The nanobody in this tutorial covers a patch of the bacillithiol system protein YtxJ made of short strands and the nearby C-terminal tail, where polar side chains lie beside hydrophobic ones.

Target sequence: MLSEHVKELHKQEEWEEVLVRSQDHPVLLLKHSTTCPISARAYREFMAFVGSNASDPAQKMEYRIVKVIESRTLSRRIAEDTEVHHESPQVLLLDSGQVIQHTSHGKITRKRLLQWAQNPFG

Starting nanobody: QVQLVESGGGSVQAGGSLRLSCAASGSISSFDYVGWFRQAPGKEREGVAALRVSNGRTYYANSVKGRFTVSLDNAKNTVYLQMNSLKPEDTALYYCAARVARAGGGRGVENFDYWGQGTQVTVSA

Structure prediction before any mutation:
Amino acid sequence: MLSEHVKELHKQEEWEEVLVRSQDHPVLLLKHSTTCPISARAYREFMAFVGSNASDPAQKMEYRIVKVIESRTLSRRIAEDTEVHHESPQVLLLDSGQVIQHTSHGKITRKRLLQWAQNPFG
Amino acid sequence: QVQLVESGGGSVQAGGSLRLSCAASGSISSFDYVGWFRQAPGKEREGVAALRVSNGRTYYANSVKGRFTVSLDNAKNTVYLQMNSLKPEDTALYYCAARVARAGGGRGVENFDYWGQGTQVTVSA
């Protein structure tokens, strides 16, 4: 179940819009596998982070999910465009058309994502 | 080769203001980020403020948000840091830095390619 703040990517042009939107605000993208227990945990961590960060008016971040099995071609293009090796689950933090942070699997935690949001210098 | 030269540092009492300048020997438009870092004695160098050259978007450490303003004058190849409501904990050596445009990476210290020699800011209680 998606939060009102999270949009799922299905089409190439929606991904292209993410790159454009990232010129204005950071965009956090979760690559999610609906059949993987590790990805289910990462999904819960991601959604917990979104729930707290999206309610902060000082945090101007956008949130996206791509389902990597249902959208294989799009998932491959994202890896090609960002030059970040595909993993699932994986989060990518996009800013100005570039990935500035990424992590995968069990390292996807609400705590780590909060650190990314609150420190623009890494 | 680009050189960055900071100026405007000095001593001031808490609550005071200073404006730092950073002159670049070449065009700043070739960088994707320009900004300011600082290093207090015994501490790691940390980001203070940065500006994305292409669109003017600014980034601030939480400790300086609302008090410091970074800006860029393209005509003068100069980056400024206006520091208001200064506190003793702002005491540090302030460095100007620039990042060559490239894919990937963030705004951390390790991603900036050119650095000035620094200008000292001292804030007394």
């Amino acid at each position: 179940m998606l939060s009102e703040h999270v949009k799922e990517l299905h089409k190439q042009e929606e991904w292209e819009e993410v790159l454009v939107r990232s010129q204005d605000h950071p965009v956090l993208l979760l690559k999610h596998s609906t059949t993987c227990p590790i990805s289910a945990r990462a999904y819960r961590e991601f959604m917990a982070f979104v729930g707290s960060n999206a309610s902060d008016p000082a945090q101007k971040m956008e949130y996206r999910i791509v389902k990597v099995i249902e959208s294989r071609t799009l998932s491959r293009r994202i890896a090609e465009d960002t030059e970040v090796h595909h993993e699932s689950p994986q989060v990518l933090l996009l800013d100005s058309g570039q990935v500035i942070q990424h992590t995968s699997h069990g390292k996807i935690t609400r705590k780590r994502l909060l650190q990314w949001a609150q420190n623009p210098f890494g | 080769q680009v050189q960055l030269v900071e100026s405007g540092g000095g001593s001031v009492q808490a609550g005071g203001s200073l404006r730092l300048s950073c002159a670049a020997s070449g065009s700043i438009s070739s960088f994707d980020y320009v900004g300011w870092f600082r290093q207090a004695p015994g501490k790691e160098r940390e980001g203070v403020a940065a500006l994305r050259v292409s669109n003017g978007r600014t980034y601030y450490a939480n400790s300086v948000k609302g008090r410091f303003t970074v800006s860029l004058d393209n005509a003068k190849n100069t980056v400024y840091l206006q520091m208001n409501s200064l506190k003793p904990e702002d005491t540090a050596l302030y460095y100007c830095a620039a990042r060559v445009a490239r894919a990937g990476g963030g705004r951390g210290v390790e991603n900036f390619d050119y650095w000035g020699q620094g200008t000292q800011v001292t804030v007394s209680a």

Every structure and outcome here comes from computational prediction, and none is measured. Numbering runs sequentially along each chain, without an antibody scheme, and residues belong to the binder unless marked as the target's.

## Position 59

Y59 in CDR2 is aromatic, so what happens with the larger ring of Y59W? The candidate ranks worse than the start. Tyrosine hydrogen-bonds to target D95 and rests against target P120. Tryptophan lacks that hydroxyl and may fit poorly, though the variant cannot be placed reliably enough to tell.

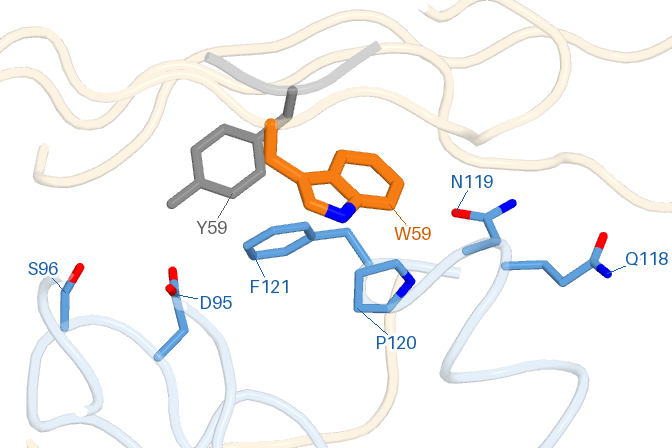
Y59W near target D95 and P120, with the old side chain gray, the new one orange and target residues blue. Dashes in these pictures mark polar contacts in a single prediction; the text follows the consensus of the predictions, so the two can differ.

## Positions 55 and 57

How does CDR2 respond to N55F and R57P? The pair gives a predicted loss. N55 only grazes target Q23, but R57 forms a salt bridge with target D95 and lies against target H25 and P26. Proline removes the charge and restricts the backbone, a plausible cost, but no dependable complex emerges to show it.

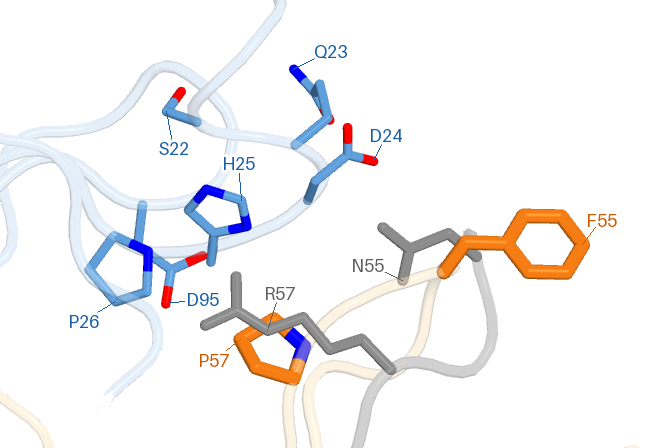
R57P and N55F near target Q23, H25, P26 and D95.

## Positions 59 and 103

What if Y59K is combined with A103Y in CDR3? The calculation disfavors this candidate. Lysine could in principle pair with target D95, but gives up the ring against target P120. A103 starts with only a faint contact to target Q98. The new binding mode is uncertain, and neither swap can be singled out.

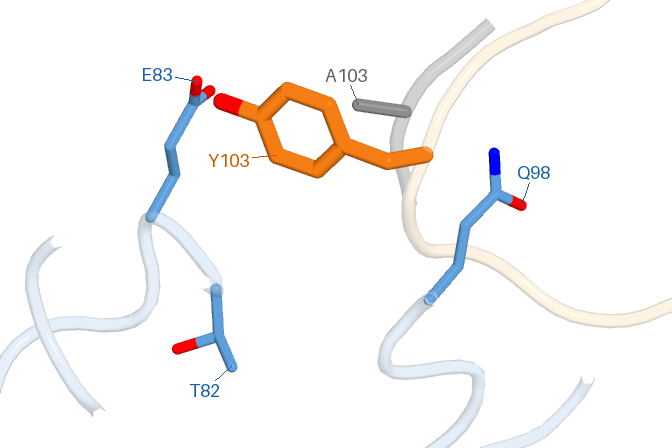
A103Y laid onto the earlier pose, near target T82, E83 and Q98.

## Positions 33, 57 and 59

What comes of Y33S in CDR1 together with R57L and Y59K? Affinity is expected to fall. Y33 contributes little contact, whereas R57 and Y59 both engage target D95. Replacing both partners may explain why no convincing placement is found.

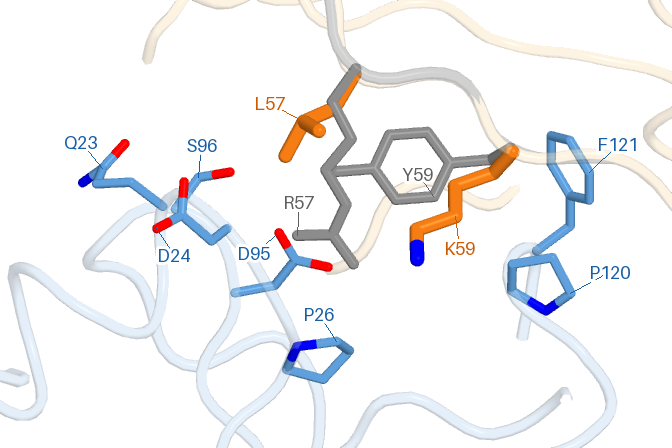
Y59K and R57L laid onto the earlier pose, near target P26, D95 and P120.

## Positions 52 and 107

What happens when R52Y in CDR2 and R107I in CDR3 remove two charges? The result is a predicted gain, and this candidate becomes the running best.

R52 had hydrogen-bonded to target Q23 and S96, and in a shifted pose Y52 leans on target Q98. Position 107 gives up its salt bridge to target D95, while isoleucine nestles against target I100, P120 and F121 and makes a backbone hydrogen bond with that I100. Y59 also moves onto target I100, and framework G47 bonds to target N119. A branched hydrocarbon seems to suit this hydrophobic cluster, although the two swaps are not separated.

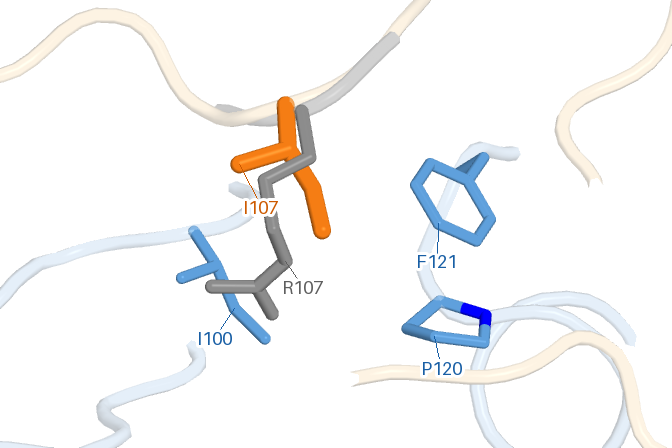
R107I beside target I100, P120 and F121, with the old binder laid onto the new pose.

## Position 103

Does stiffening CDR3 with A103P matter? It ranks about level with the running best and is set aside. Alanine and proline both rest on target E83, so the ring appears to add little.

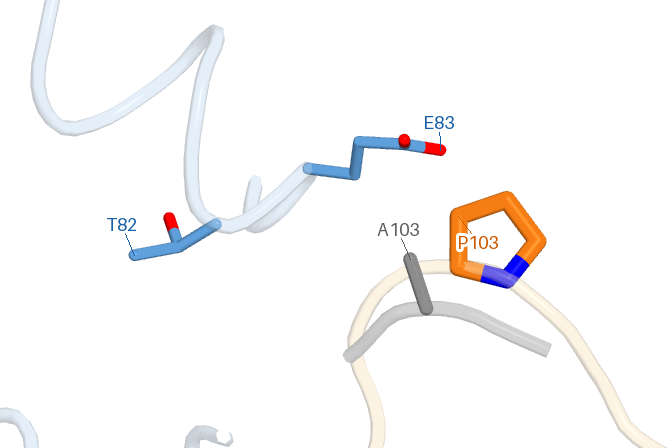
A103P beside target T82 and E83.

## The hydroxyl at 59

What does Y59F do by removing a single hydroxyl? The prediction hardly moves, and tyrosine stays. Both rings contact target D95 and I100, with phenylalanine also reaching target P120, while G104 gains a backbone bond to target T82. In this pose the hydroxyl seems dispensable.

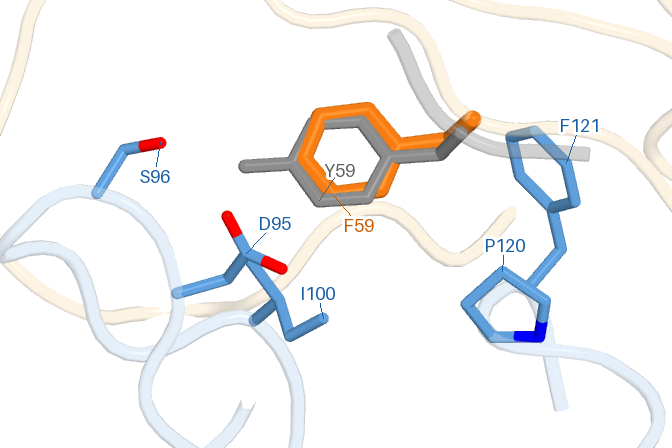
Y59F near target D95, I100 and P120.

## Position 99

How does the neutralizing swap R99Q in CDR3 fare? It is computed to be favorable and is carried forward. Neither side chain holds a steady contact with the target, so the effect is presumably indirect. G104 gains backbone hydrogen bonds to target E83 and H102, and Y59 bonds to the backbone of target D95, while N62 and A103 each lose a contact. Glutamine may let the loop settle differently.

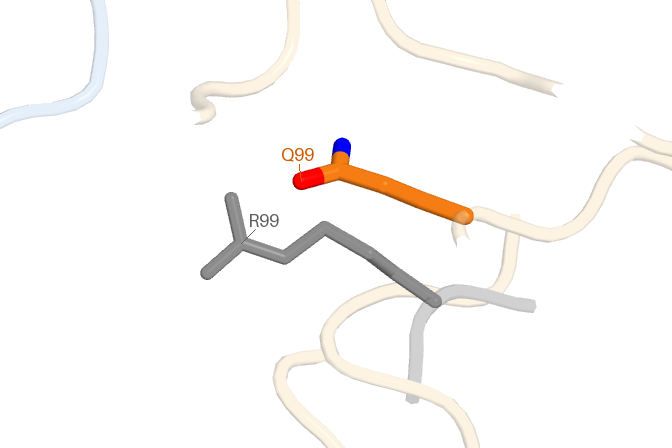
R99Q, with no target residue close enough to be drawn.

## Positions 50 and 104

What follows from adding bulk with A50I in CDR2 and G104Q in CDR3? A large predicted loss follows. I50 still meets target F121, but framework F37 no longer does, which suggests crowding. Q104 loses glycine's backbone bonds to target E83 and H102, perhaps because it cannot adopt the same shape. Either swap could be responsible.

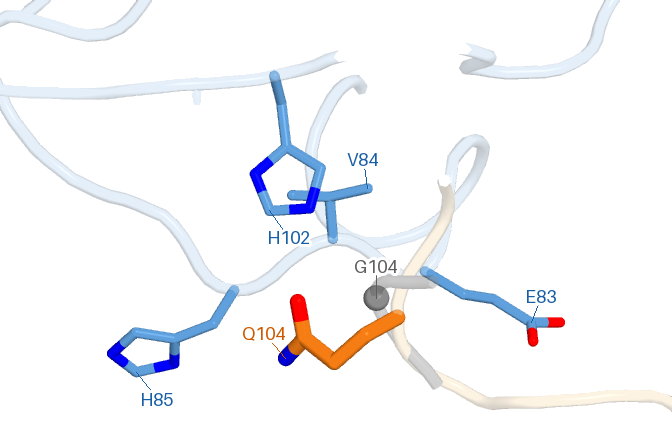
G104Q near target E83, V84, H85 and H102.

## Position 101

Would A101P in CDR3 make a difference? The ranking is essentially unchanged, so alanine remains. Neither residue steadily touches the target, and the bond from G47 to target N119 disappears without evident cost.

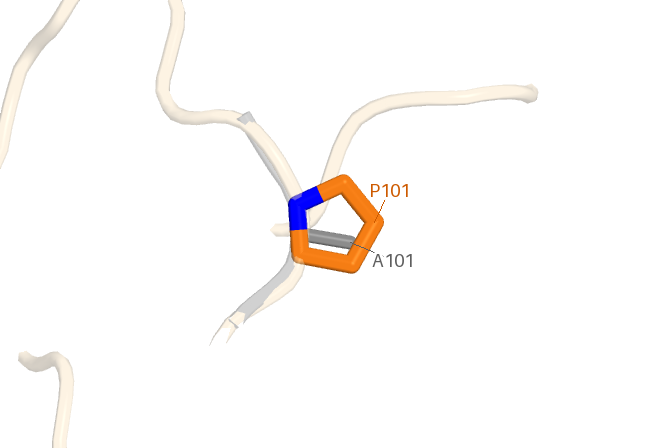
A101P, with no target residue near enough to be shown.

## Positions 52, 99 and 107

What if Y52R and I107R restore two arginines, alongside Q99L? This candidate ranks far worse. R52 still engages target Q98, and position 99 remains out of contact. R107, however, keeps none of isoleucine's hold on target I100, P120 and F121. The pose shifts and F37 leaves target F121, making I107R the likeliest cause.

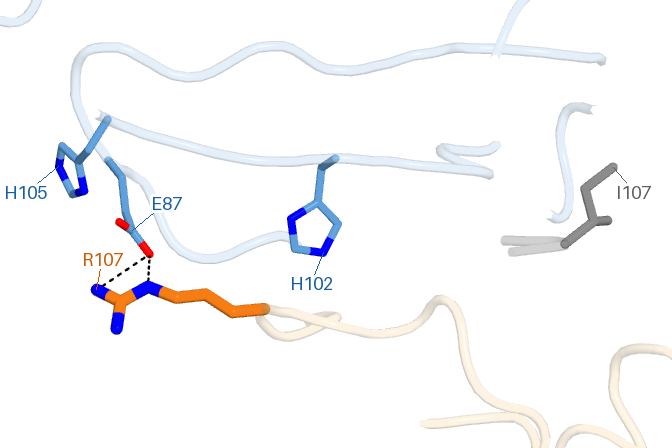
I107R near target E87, H102 and H105, with the old binder laid onto the new pose.

## Positions 52, 103 and 109

How does Y52R fare with A103P and V109I in CDR3? The trio is expected to enhance affinity and becomes the running best.

R52 adds a hydrogen bond to target Q98, which tyrosine only rested against, and P103 just brushes target E83. Where valine scarcely reached target F121, I109 pairs with its backbone. Framework A61 also gains contact with target N119. Since A103P alone was neutral earlier, the other swaps are the likelier contributors.

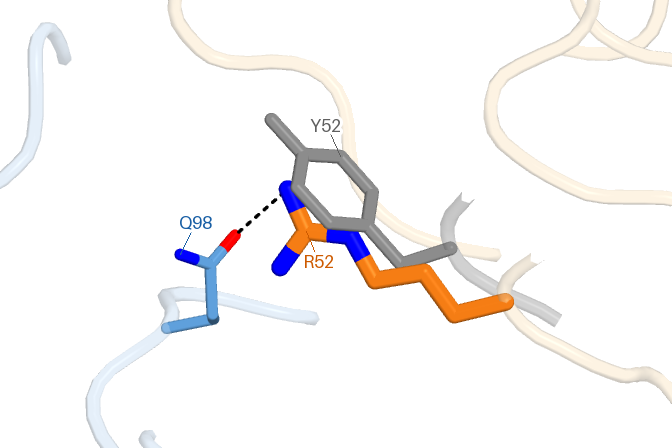
Y52R beside target Q98.

## Position 108

What does an aromatic side chain do in CDR3 with G108Y? It is strongly disfavored by the calculation. Glycine lightly touches target I100, Q101 and F121, while tyrosine lies against target Q101. The contacts alone do not explain the loss, but the backbone between I107 and I109 may need glycine's freedom.

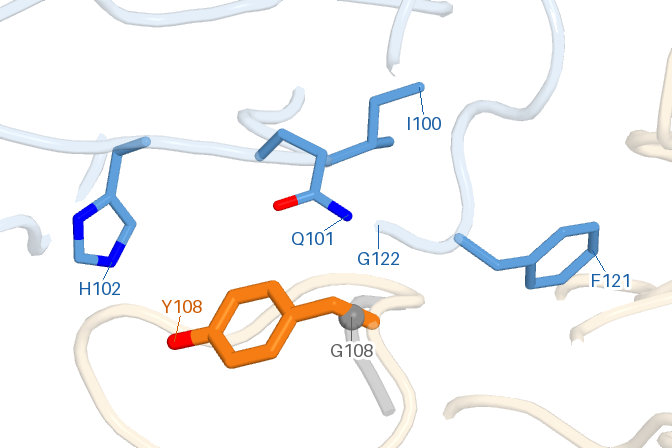
G108Y near target I100, Q101 and F121.

## Positions 52, 105 and 107

Where do R52Y, G105K and I107V leave the design? They are computed to be unfavorable. Y52 keeps the contacts with target Q98, V107 keeps those of isoleucine, and K105, like glycine, only skims target H102. The contacts give no clear cause, though valine may fill the hydrophobic cluster less fully or lysine may constrain the loop.

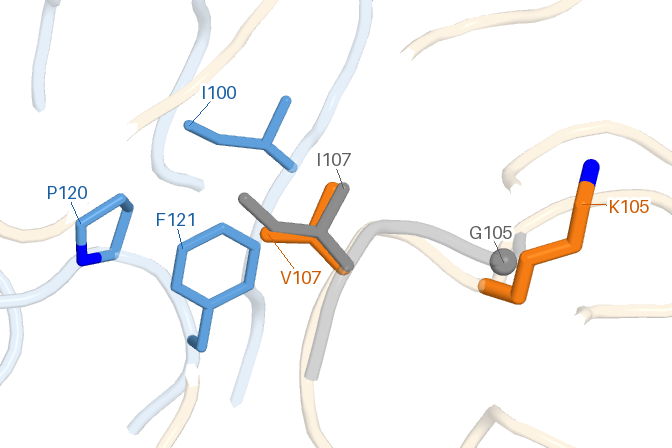
I107V and G105K with target I100, P120 and F121.

## Positions 33, 104 and 106

What is the effect of Y33I, G104Q and G106A together? Predicted affinity drops sharply. I33 loses tyrosine's light contacts, and A106 gains packing against target I100. Q104 again forfeits the backbone bonds to target E83 and H102, which strengthens the case for glycine without isolating it.

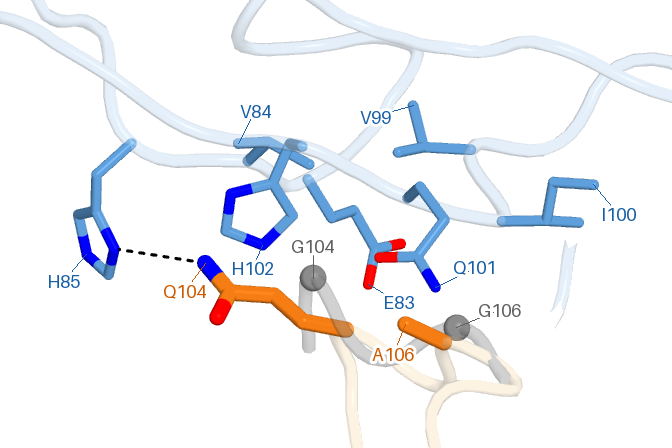
G104Q and G106A near target E83, I100 and H102.

## Positions 33 and 108

How do Y33V and the acidic G108E compare with the running best? They rank far below it. V33 has no lasting contact, and E108 lies against target Q101. Meanwhile G104 loses its bond to target H102, and I109 its bond to target F121. Two very different replacements for G108 now accompany large losses, suggesting that the loop has little tolerance for a bulky side chain there.

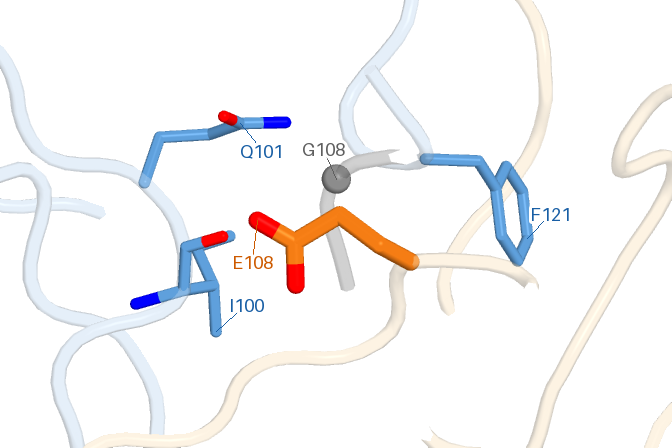
G108E beside target I100, Q101 and F121.

## The resulting design

The best design overall is the candidate made with Y52R, A103P and V109I. It differs from the start by R99Q, A103P, R107I and V109I, and it ranks far better, with a moderately confident predicted interface.

Final nanobody: QVQLVESGGGSVQAGGSLRLSCAASGSISSFDYVGWFRQAPGKEREGVAALRVSNGRTYYANSVKGRFTVSLDNAKNTVYLQMNSLKPEDTALYYCAAQVARPGGGIGIENFDYWGQGTQVTVSA

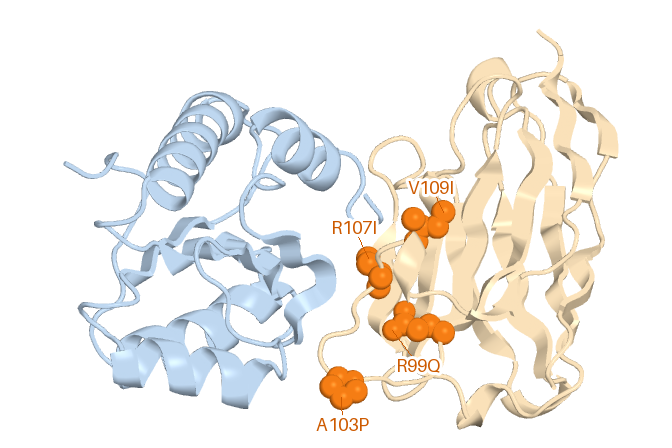
The whole final complex, with the target pale blue, the binder pale orange and side chains that differ from the start as orange spheres.

The predictions favor a binder that covers target I100, P120 and F121 with hydrophobic groups and pairs with the target's backbone. I107 does both, while G104 and I109 add backbone bonds on either side. F37 and a small A50 meet target F121, and an aromatic ring at 59, tyrosine or phenylalanine, covers target D95 and I100.

At the polar rim, the favored design uses R57 against target D95, R52 against target Q98, and framework G47, A61 and N62 along target A117 to N119. Glutamine is preferred to arginine at 99, and proline is tolerated at 101 and 103. The predictions argue against arginine at 107, against stripping away the partners of target D95, and against bulky replacements for G108 and probably G104.